Side-chain replacements in a minibinder against restriction endonuclease subunit S

The target was restriction endonuclease subunit S from an unclassified Methylophaga, possibly a single domain of it: MIKLNILLKDVLDISAGYPFRKKVEPVHKGVPVIQLKDVDLREGLNVKDLTLTELPYRAPSEWVENEDILFIAKGSQTFAVLVKGLEEQAVCTPHFFHLKVKSTQVLPAYIVWLLNQAPMQQYFDQVSEGKYSKLIKKSSLQNISLKLPALSIQEQIVSLSEDMQTQTKALEDIHKQRINKLTNLNEQAMGEE

The starting design was a 94-residue minibinder: GLEELYLAAVNANLDFIEAVEKAEGKPDSEKVKKALEKARKAAIAYLEAGGNPKKLRKDFDEFENQMLTPMDDITYYQEQKKVMDEVFDKYEDN

In silico complex, binder last:
Amino acid sequence: MIKLNILLKDVLDISAGYPFRKKVEPVHKGVPVIQLKDVDLREGLNVKDLTLTELPYRAPSEWVENEDILFIAKGSQTFAVLVKGLEEQAVCTPHFFHLKVKSTQVLPAYIVWLLNQAPMQQYFDQVSEGKYSKLIKKSSLQNISLKLPALSIQEQIVSLSEDMQTQTKALEDIHKQRINKLTNLNEQAMGEE
Amino acid sequence: GLEELYLAAVNANLDFIEAVEKAEGKPDSEKVKKALEKARKAAIAYLEAGGNPKKLRKDFDEFENQMLTPMDDITYYQEQKKVMDEVFDKYEDN
């Protein structure tokens, strides 16, 4: 069947995060939990220091795994991160929607890139408009209409985006070094007087 | 014991909420009806054993809030939930 437009729900499954009722209680051996503090728009998901916990209820129907996508549905900012670097299956808190790609026609990293682009971010701002909280409803996400480019174009977009991010980080590091140099020069001049 | 019945009720309720989420508001879902009946039976078993109806209702309401608040149309869920509300109302009066 050939579709003129594809909905986001046609290429991935969307589920809620694990239903923790209270604060995540850390344990020495347990299930890794992805929380808001572990994600950043620029740096993505940081897996190095994930809290381990004992799940209070049944195992989730959908574990968070590498190549999955986490979307911040509740918070001051909405964005997506690609899950990578996990050594074991994890859960995420209810602040996220957990997106699991189910089509070979789409790259997870391309979906993350697309959801984070300005036109999509403007859409998310509009759907939370006129209310008092920044909450994205599941239907607002799953009913996004897409025209998917060929996988080769998706790969090119992802590769270029990653190159641009690497270049941006390098420039920021150089900028920071130059700022520190100016600060040190000023401090040295003031200390000599 | 009572703790095992509590967990059985909570797990059945989570299964019911998940079934509602996956059905996307369809009123005729057999999976939703089965999951609701299992949750109702598990809740009754806990409450018959002396379980706290206010605590269980609070927990069920919080799971609903976490998992279903992002949904646009919960009319079907609200109608099905009336079965569970009747259970809680009965036991809370005693």

The site was largely loops, with adjoining strands and helix. The binder's helix 1 lay against target Pro19, Tyr57 and Arg58, its helix 3 met target Pro19, Arg21 and Pro94, and the loop after helix 3 reached target Lys137, Lys138 and Ser139. All structures and binding effects described here were computed, not measured. Each variant was compared with the baseline, the best design up to that point, and every replacement was in the binder.

Val10 to Ile with Asp72 to Thr left predicted affinity about the same. Ile10 in helix 1 rested on target Tyr57 as valine had. Thr72 gave up the loop aspartate's salt bridge to target Lys137 and hydrogen bond to Ser139, with no evident net cost. The baseline stood.

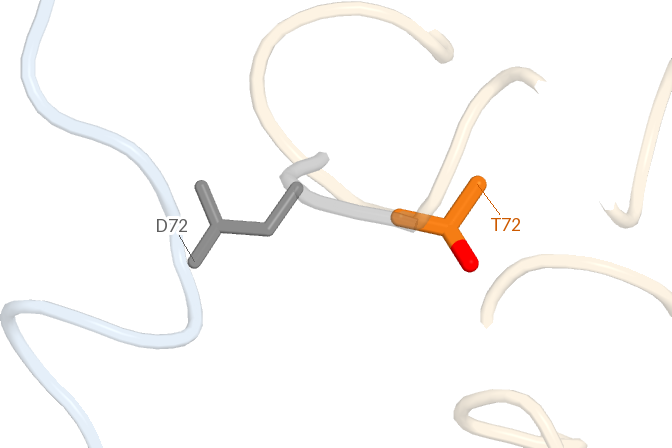
Asp72 to Thr, with the old binder laid onto the new pose, the old side chain gray and the new orange; target residues, blue in these close-ups, are too distant to appear here. Throughout, dashed lines are the polar contacts of just the one model drawn; the text goes by what most predictions agree on, which may be fewer bonds.

Pro70 to Gly with Gln78 to Lys was predicted to boost binding, and became the baseline. Gly70 lost proline's packing on target Phe97 and Lys137 but kept the backbone hydrogen bond to Lys138. Binder Glu21 and Gln66 gained hydrogen bonds to the target backbone, and binder Thr69 settled on target Leu135. A more flexible loop may have allowed this, although position 78 in helix 4, with no lasting target contact, could also have contributed.

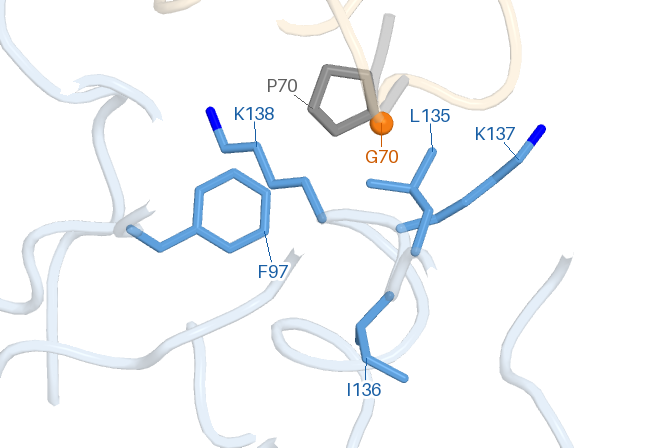
Pro70 to Gly, with target Phe97, Leu135, Lys137 and Lys138.

Predicted affinity decreased with Leu14 to Ile and Asp15 to Glu, both in helix 1, and the pair was dropped. Ile14 lost leucine's packing on target Pro19 and its backbone hydrogen bond to Arg58. Glu15 lay against target Arg58 without the aspartate's salt bridge, perhaps because the longer side chain misplaced the charge. Binder Glu18 also lost its hydrogen bond to target Ser61.

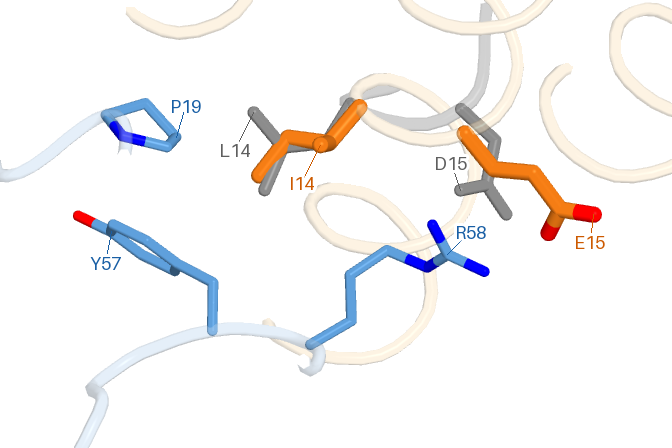
Leu14 to Ile and Asp15 to Glu, with target Pro19, Tyr57 and Arg58.

Glu24 to Asp with Ile74 to Leu increased predicted affinity, and both were kept. In the loop after helix 1, Glu24 had only grazed target Gln142, whereas Asp24 hydrogen-bonded to it and formed a salt bridge with target Lys138. The shorter acid seemed to fit better, though its effect was not separated from that of Leu74, a loop residue without sustained target contact.

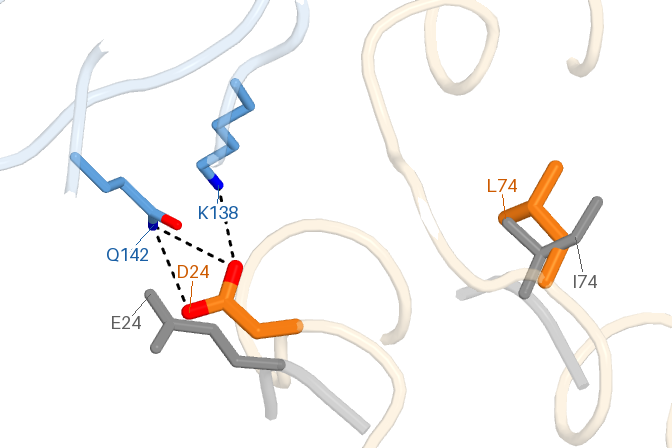
Glu24 to Asp and Ile74 to Leu, with target Lys138 and Gln142.

Gln66 to Phe with Met67 to Tyr, in helix 3, was predicted to diminish binding and was discarded. Gln66 had packed on target Pro19 and Pro94 and hydrogen-bonded to the backbone of target Phe20 and Arg21. Phenylalanine, lacking a polar group, kept only Pro94. Tyr67 added target Ala16 to methionine's Pro19 contact, which apparently did not compensate.

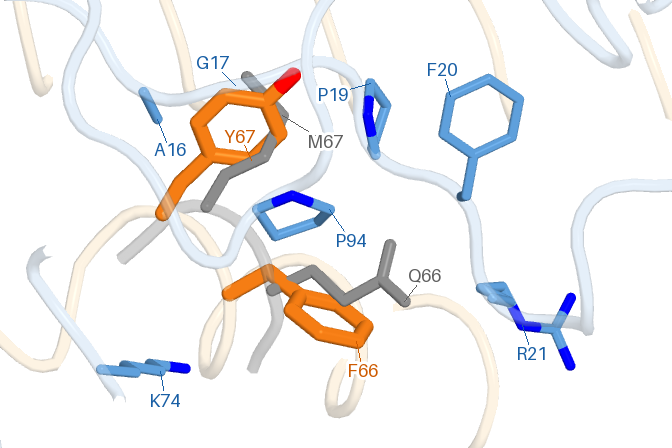
Gln66 to Phe and Met67 to Tyr, with target Ala16, Pro19, Phe20, Arg21 and Pro94.

Gly70 to Ala made little difference to predicted affinity, so glycine stayed. Alanine kept the backbone hydrogen bond to target Lys138 and added packing on Phe97, while helix 3 lost packing on target Arg21. Glycine's particular flexibility therefore seemed unnecessary.

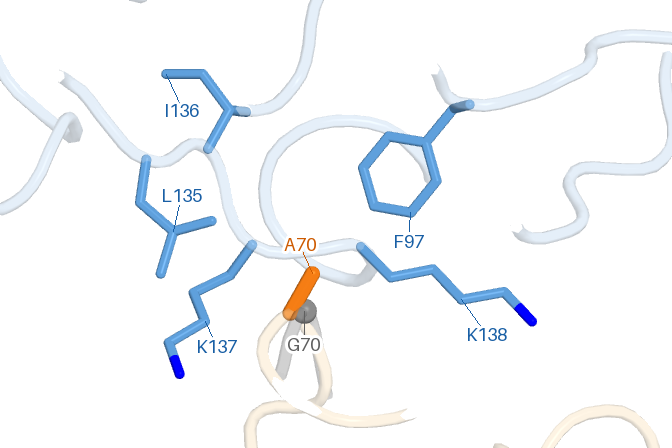
Gly70 to Ala, with target Phe97, Lys137 and Lys138.

Leu14 to Ile alone left predicted binding essentially unchanged and was not adopted. Isoleucine packed on target Pro19 and Tyr57 but lost leucine's contacts with Arg58. This tolerance suggested that Glu15 had driven the earlier decrease, although the baseline had since changed.

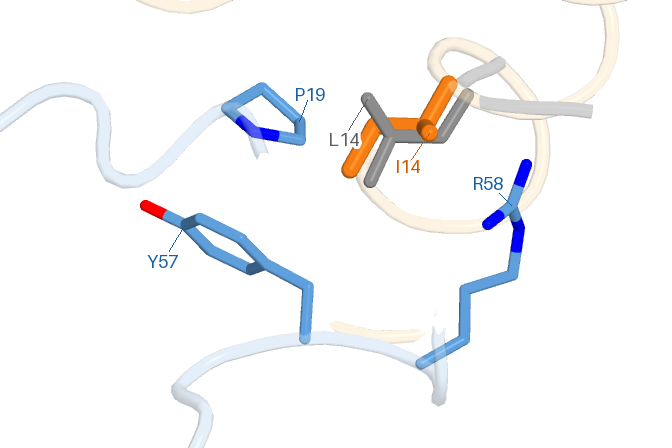
Leu14 to Ile, with target Pro19, Tyr57 and Arg58.

With Met71 to Ile and Asp72 to Tyr, predicted affinity decreased, and neither was kept. Position 71 touched the target only lightly either way. Tyr72 lay on target Lys138, giving up aspartate's contacts with Lys137 and Ser139, and binder Thr69 and Gly70 lost their backbone hydrogen bonds to the target. Since Thr72 had been tolerated, a disturbed loop was a likelier cause than the missing charge.

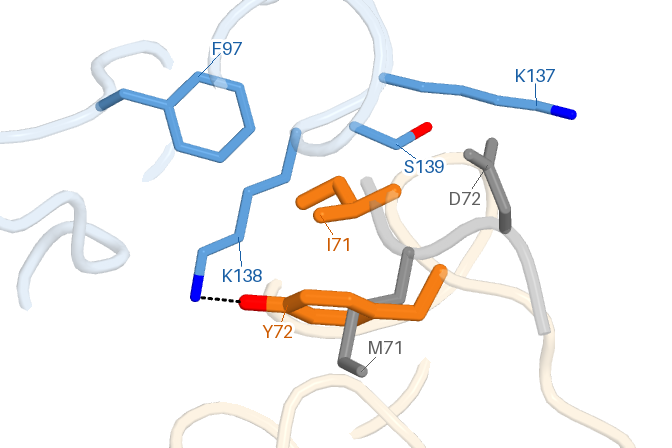
Met71 to Ile and Asp72 to Tyr, with target Lys137, Lys138 and Ser139.

Leu14 to Val with Thr69 to Arg was predicted to diminish binding sharply and was set aside. The smaller Val14 lost target Tyr57 and only skimmed Pro19 and Arg58, and binder Asn11 lost its hold on target Arg58. Arg69 in helix 3 retained threonine's contacts with target Leu135 and Lys137 but brought a positive charge close to target Lys74. Lost packing, repulsion or both could have been responsible.

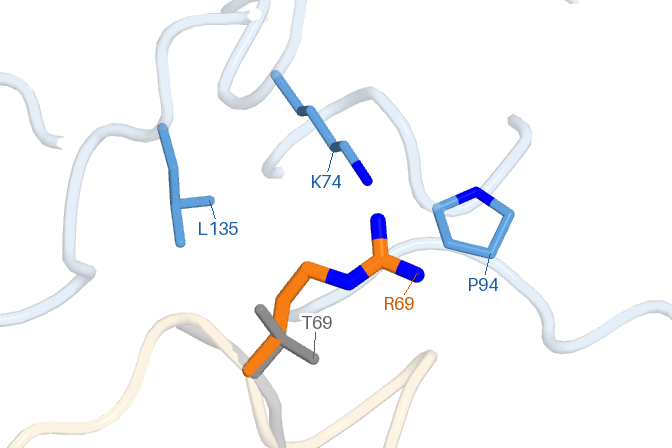
Thr69 to Arg, with target Lys74, Pro94 and Leu135.

Met67 to Lys by itself caused a large decrease in predicted affinity, so methionine remained. It had packed on target Pro19, whereas lysine merely brushed Ala16 and Gly17. Binder Glu62, Thr69 and Asp72 also lost target contacts. A charged group probably suited this nonpolar patch poorly.

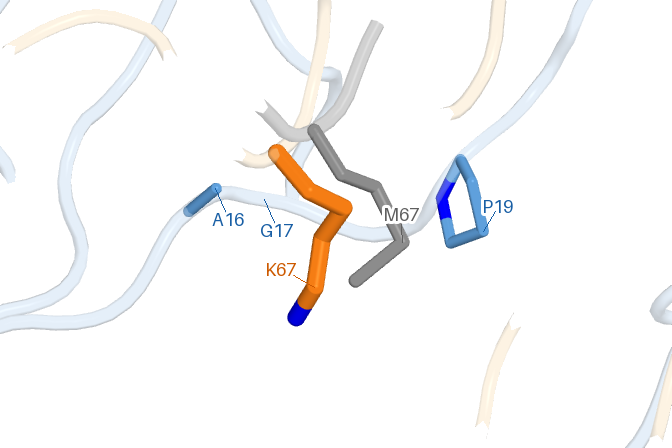
Met67 to Lys, with target Ala16, Gly17 and Pro19.

Lys22 to Arg in helix 1 had no clear effect on predicted binding, and the baseline held. Lysine had been at the fringe of target Ser61 and Glu62, and arginine made a salt bridge to that glutamate. Water may have competed for such a peripheral pairing.

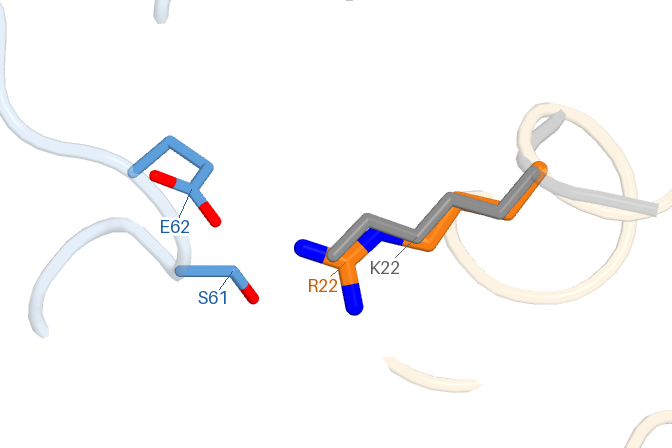
Lys22 to Arg, with target Ser61 and Glu62.

Predicted affinity increased with Glu21 to Tyr and Pro53 to Ala, which together formed the next baseline. Tyr21 in helix 1 lost glutamate's hydrogen bond to the backbone of target Ala16 but spread its packing from Ser15 to Ala16, Phe97 and Lys138, keeping the backbone hydrogen bond to Lys138. The ring plausibly covered this surface better. Ala53 made no persistent target contact but might have steadied helix 3, so the credit could not be assigned.

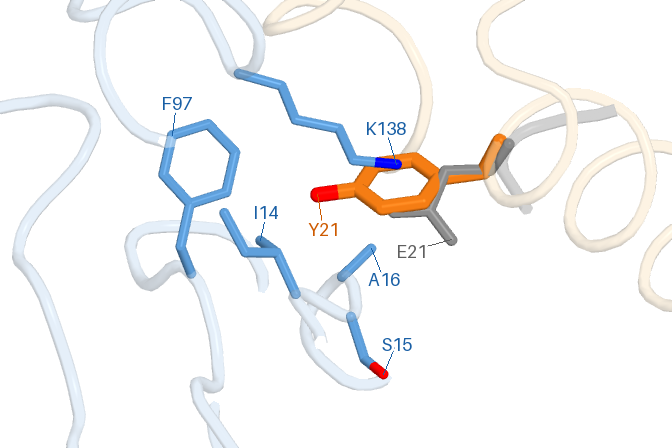
Glu21 to Tyr, with target Ser15, Ala16, Phe97 and Lys138.

Tyr6 to Asp with Met67 to Phe was predicted to diminish binding and was not retained. Position 6 in helix 1 stayed marginal to target Arg21, while Phe67 packed on target Ala16 as well as Pro19. The contacts did not explain the decrease, though both variants with an aromatic residue at 67 had now fared worse.

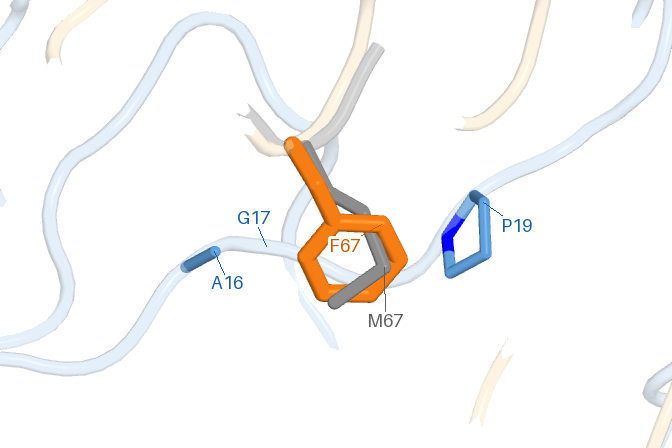
Met67 to Phe, with target Ala16, Gly17 and Pro19.

Leu14 to Ile, on this newer baseline, again left predicted affinity level. Isoleucine exchanged leucine's contacts with target Arg58 for packing on Pro19, and both residues reached Tyr57. Leucine was kept.

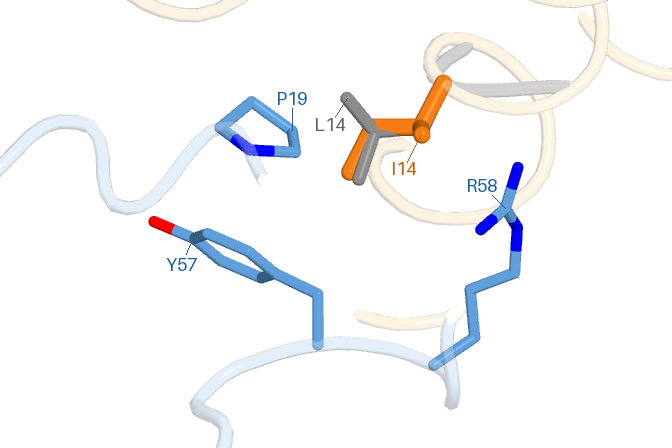
Leu14 to Ile, with target Pro19, Tyr57 and Arg58.

Glu18 to Asp with Asp24 to Gln decreased predicted affinity, leaving the baseline in place. Asp18 in helix 1 kept the salt bridge to target Arg58 but no longer reached Ser61. Neutral Gln24 only lay against target Lys138, without the salt bridge or the hydrogen bond to Gln142. Either loss could have mattered.

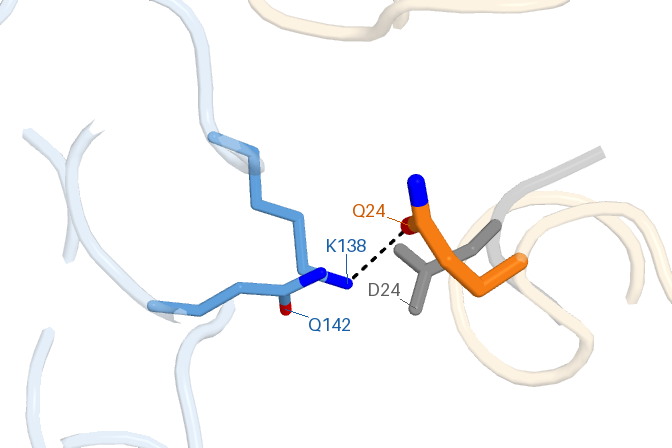
Asp24 to Gln, with target Lys138 and Gln142.

Phe63 to Val in helix 3 was predicted to boost binding and was adopted. Phenylalanine had packed on target Pro19, Arg21 and Tyr57, and valine kept only Tyr57. Binder Asp59 lost its salt bridge to target Arg21, but binder Tyr6 now packed on that arginine and binder Met67 reached target Ala16. Removing the ring may have let its neighbors seat better.

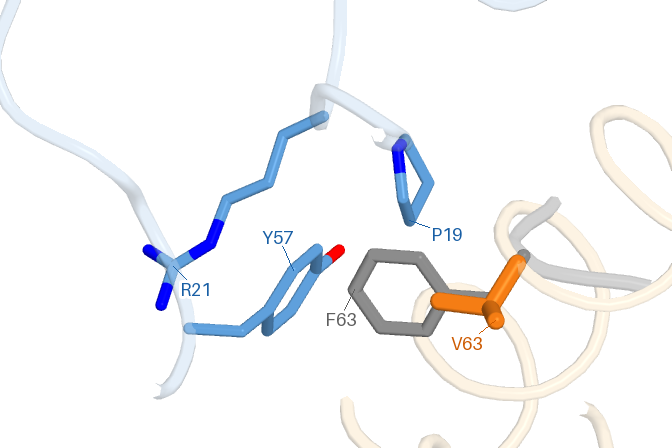
Phe63 to Val, with target Pro19, Arg21 and Tyr57.

That variant was the best overall, with a confidently modelled interface and a large predicted gain over the start. It carried Tyr21, Asp24, Ala53, Val63, Gly70, Leu74 and Lys78: GLEELYLAAVNANLDFIEAVYKADGKPDSEKVKKALEKARKAAIAYLEAGGNAKKLRKDFDEVENQMLTGMDDLTYYKEQKKVMDEVFDKYEDN

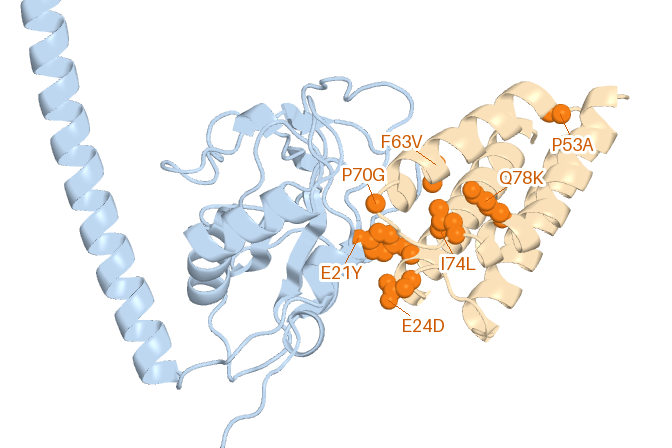
The final complex, with the target pale blue, the binder pale orange and the side chains that differ from the start as orange spheres.

The predictions favored nonpolar side chains of moderate size around target Pro19 and Tyr57: Leu or Ile at binder position 14, Met at 67, and Val rather than Phe at 63. They favored acids of suitable length facing the target's basic residues, with binder Asp15 and Glu18 at Arg58 and Asp24 at Lys138. The best design also laid Tyr21 on target Phe97 and bonded to the target backbone through Asn11 and Gln66, while Thr69, a small residue at 70 and Met71 offered backbone hydrogen bonds to target Lys137 and Lys138. Many of these preferences rested on paired replacements.

The clearest thing to avoid was Lys at binder position 67. Paired variants also argued, less firmly, against aromatics at 66, 67 and 72, Val at 14, and Arg at 69 beside target Lys74. Extra contacts alone did not reliably increase predicted affinity.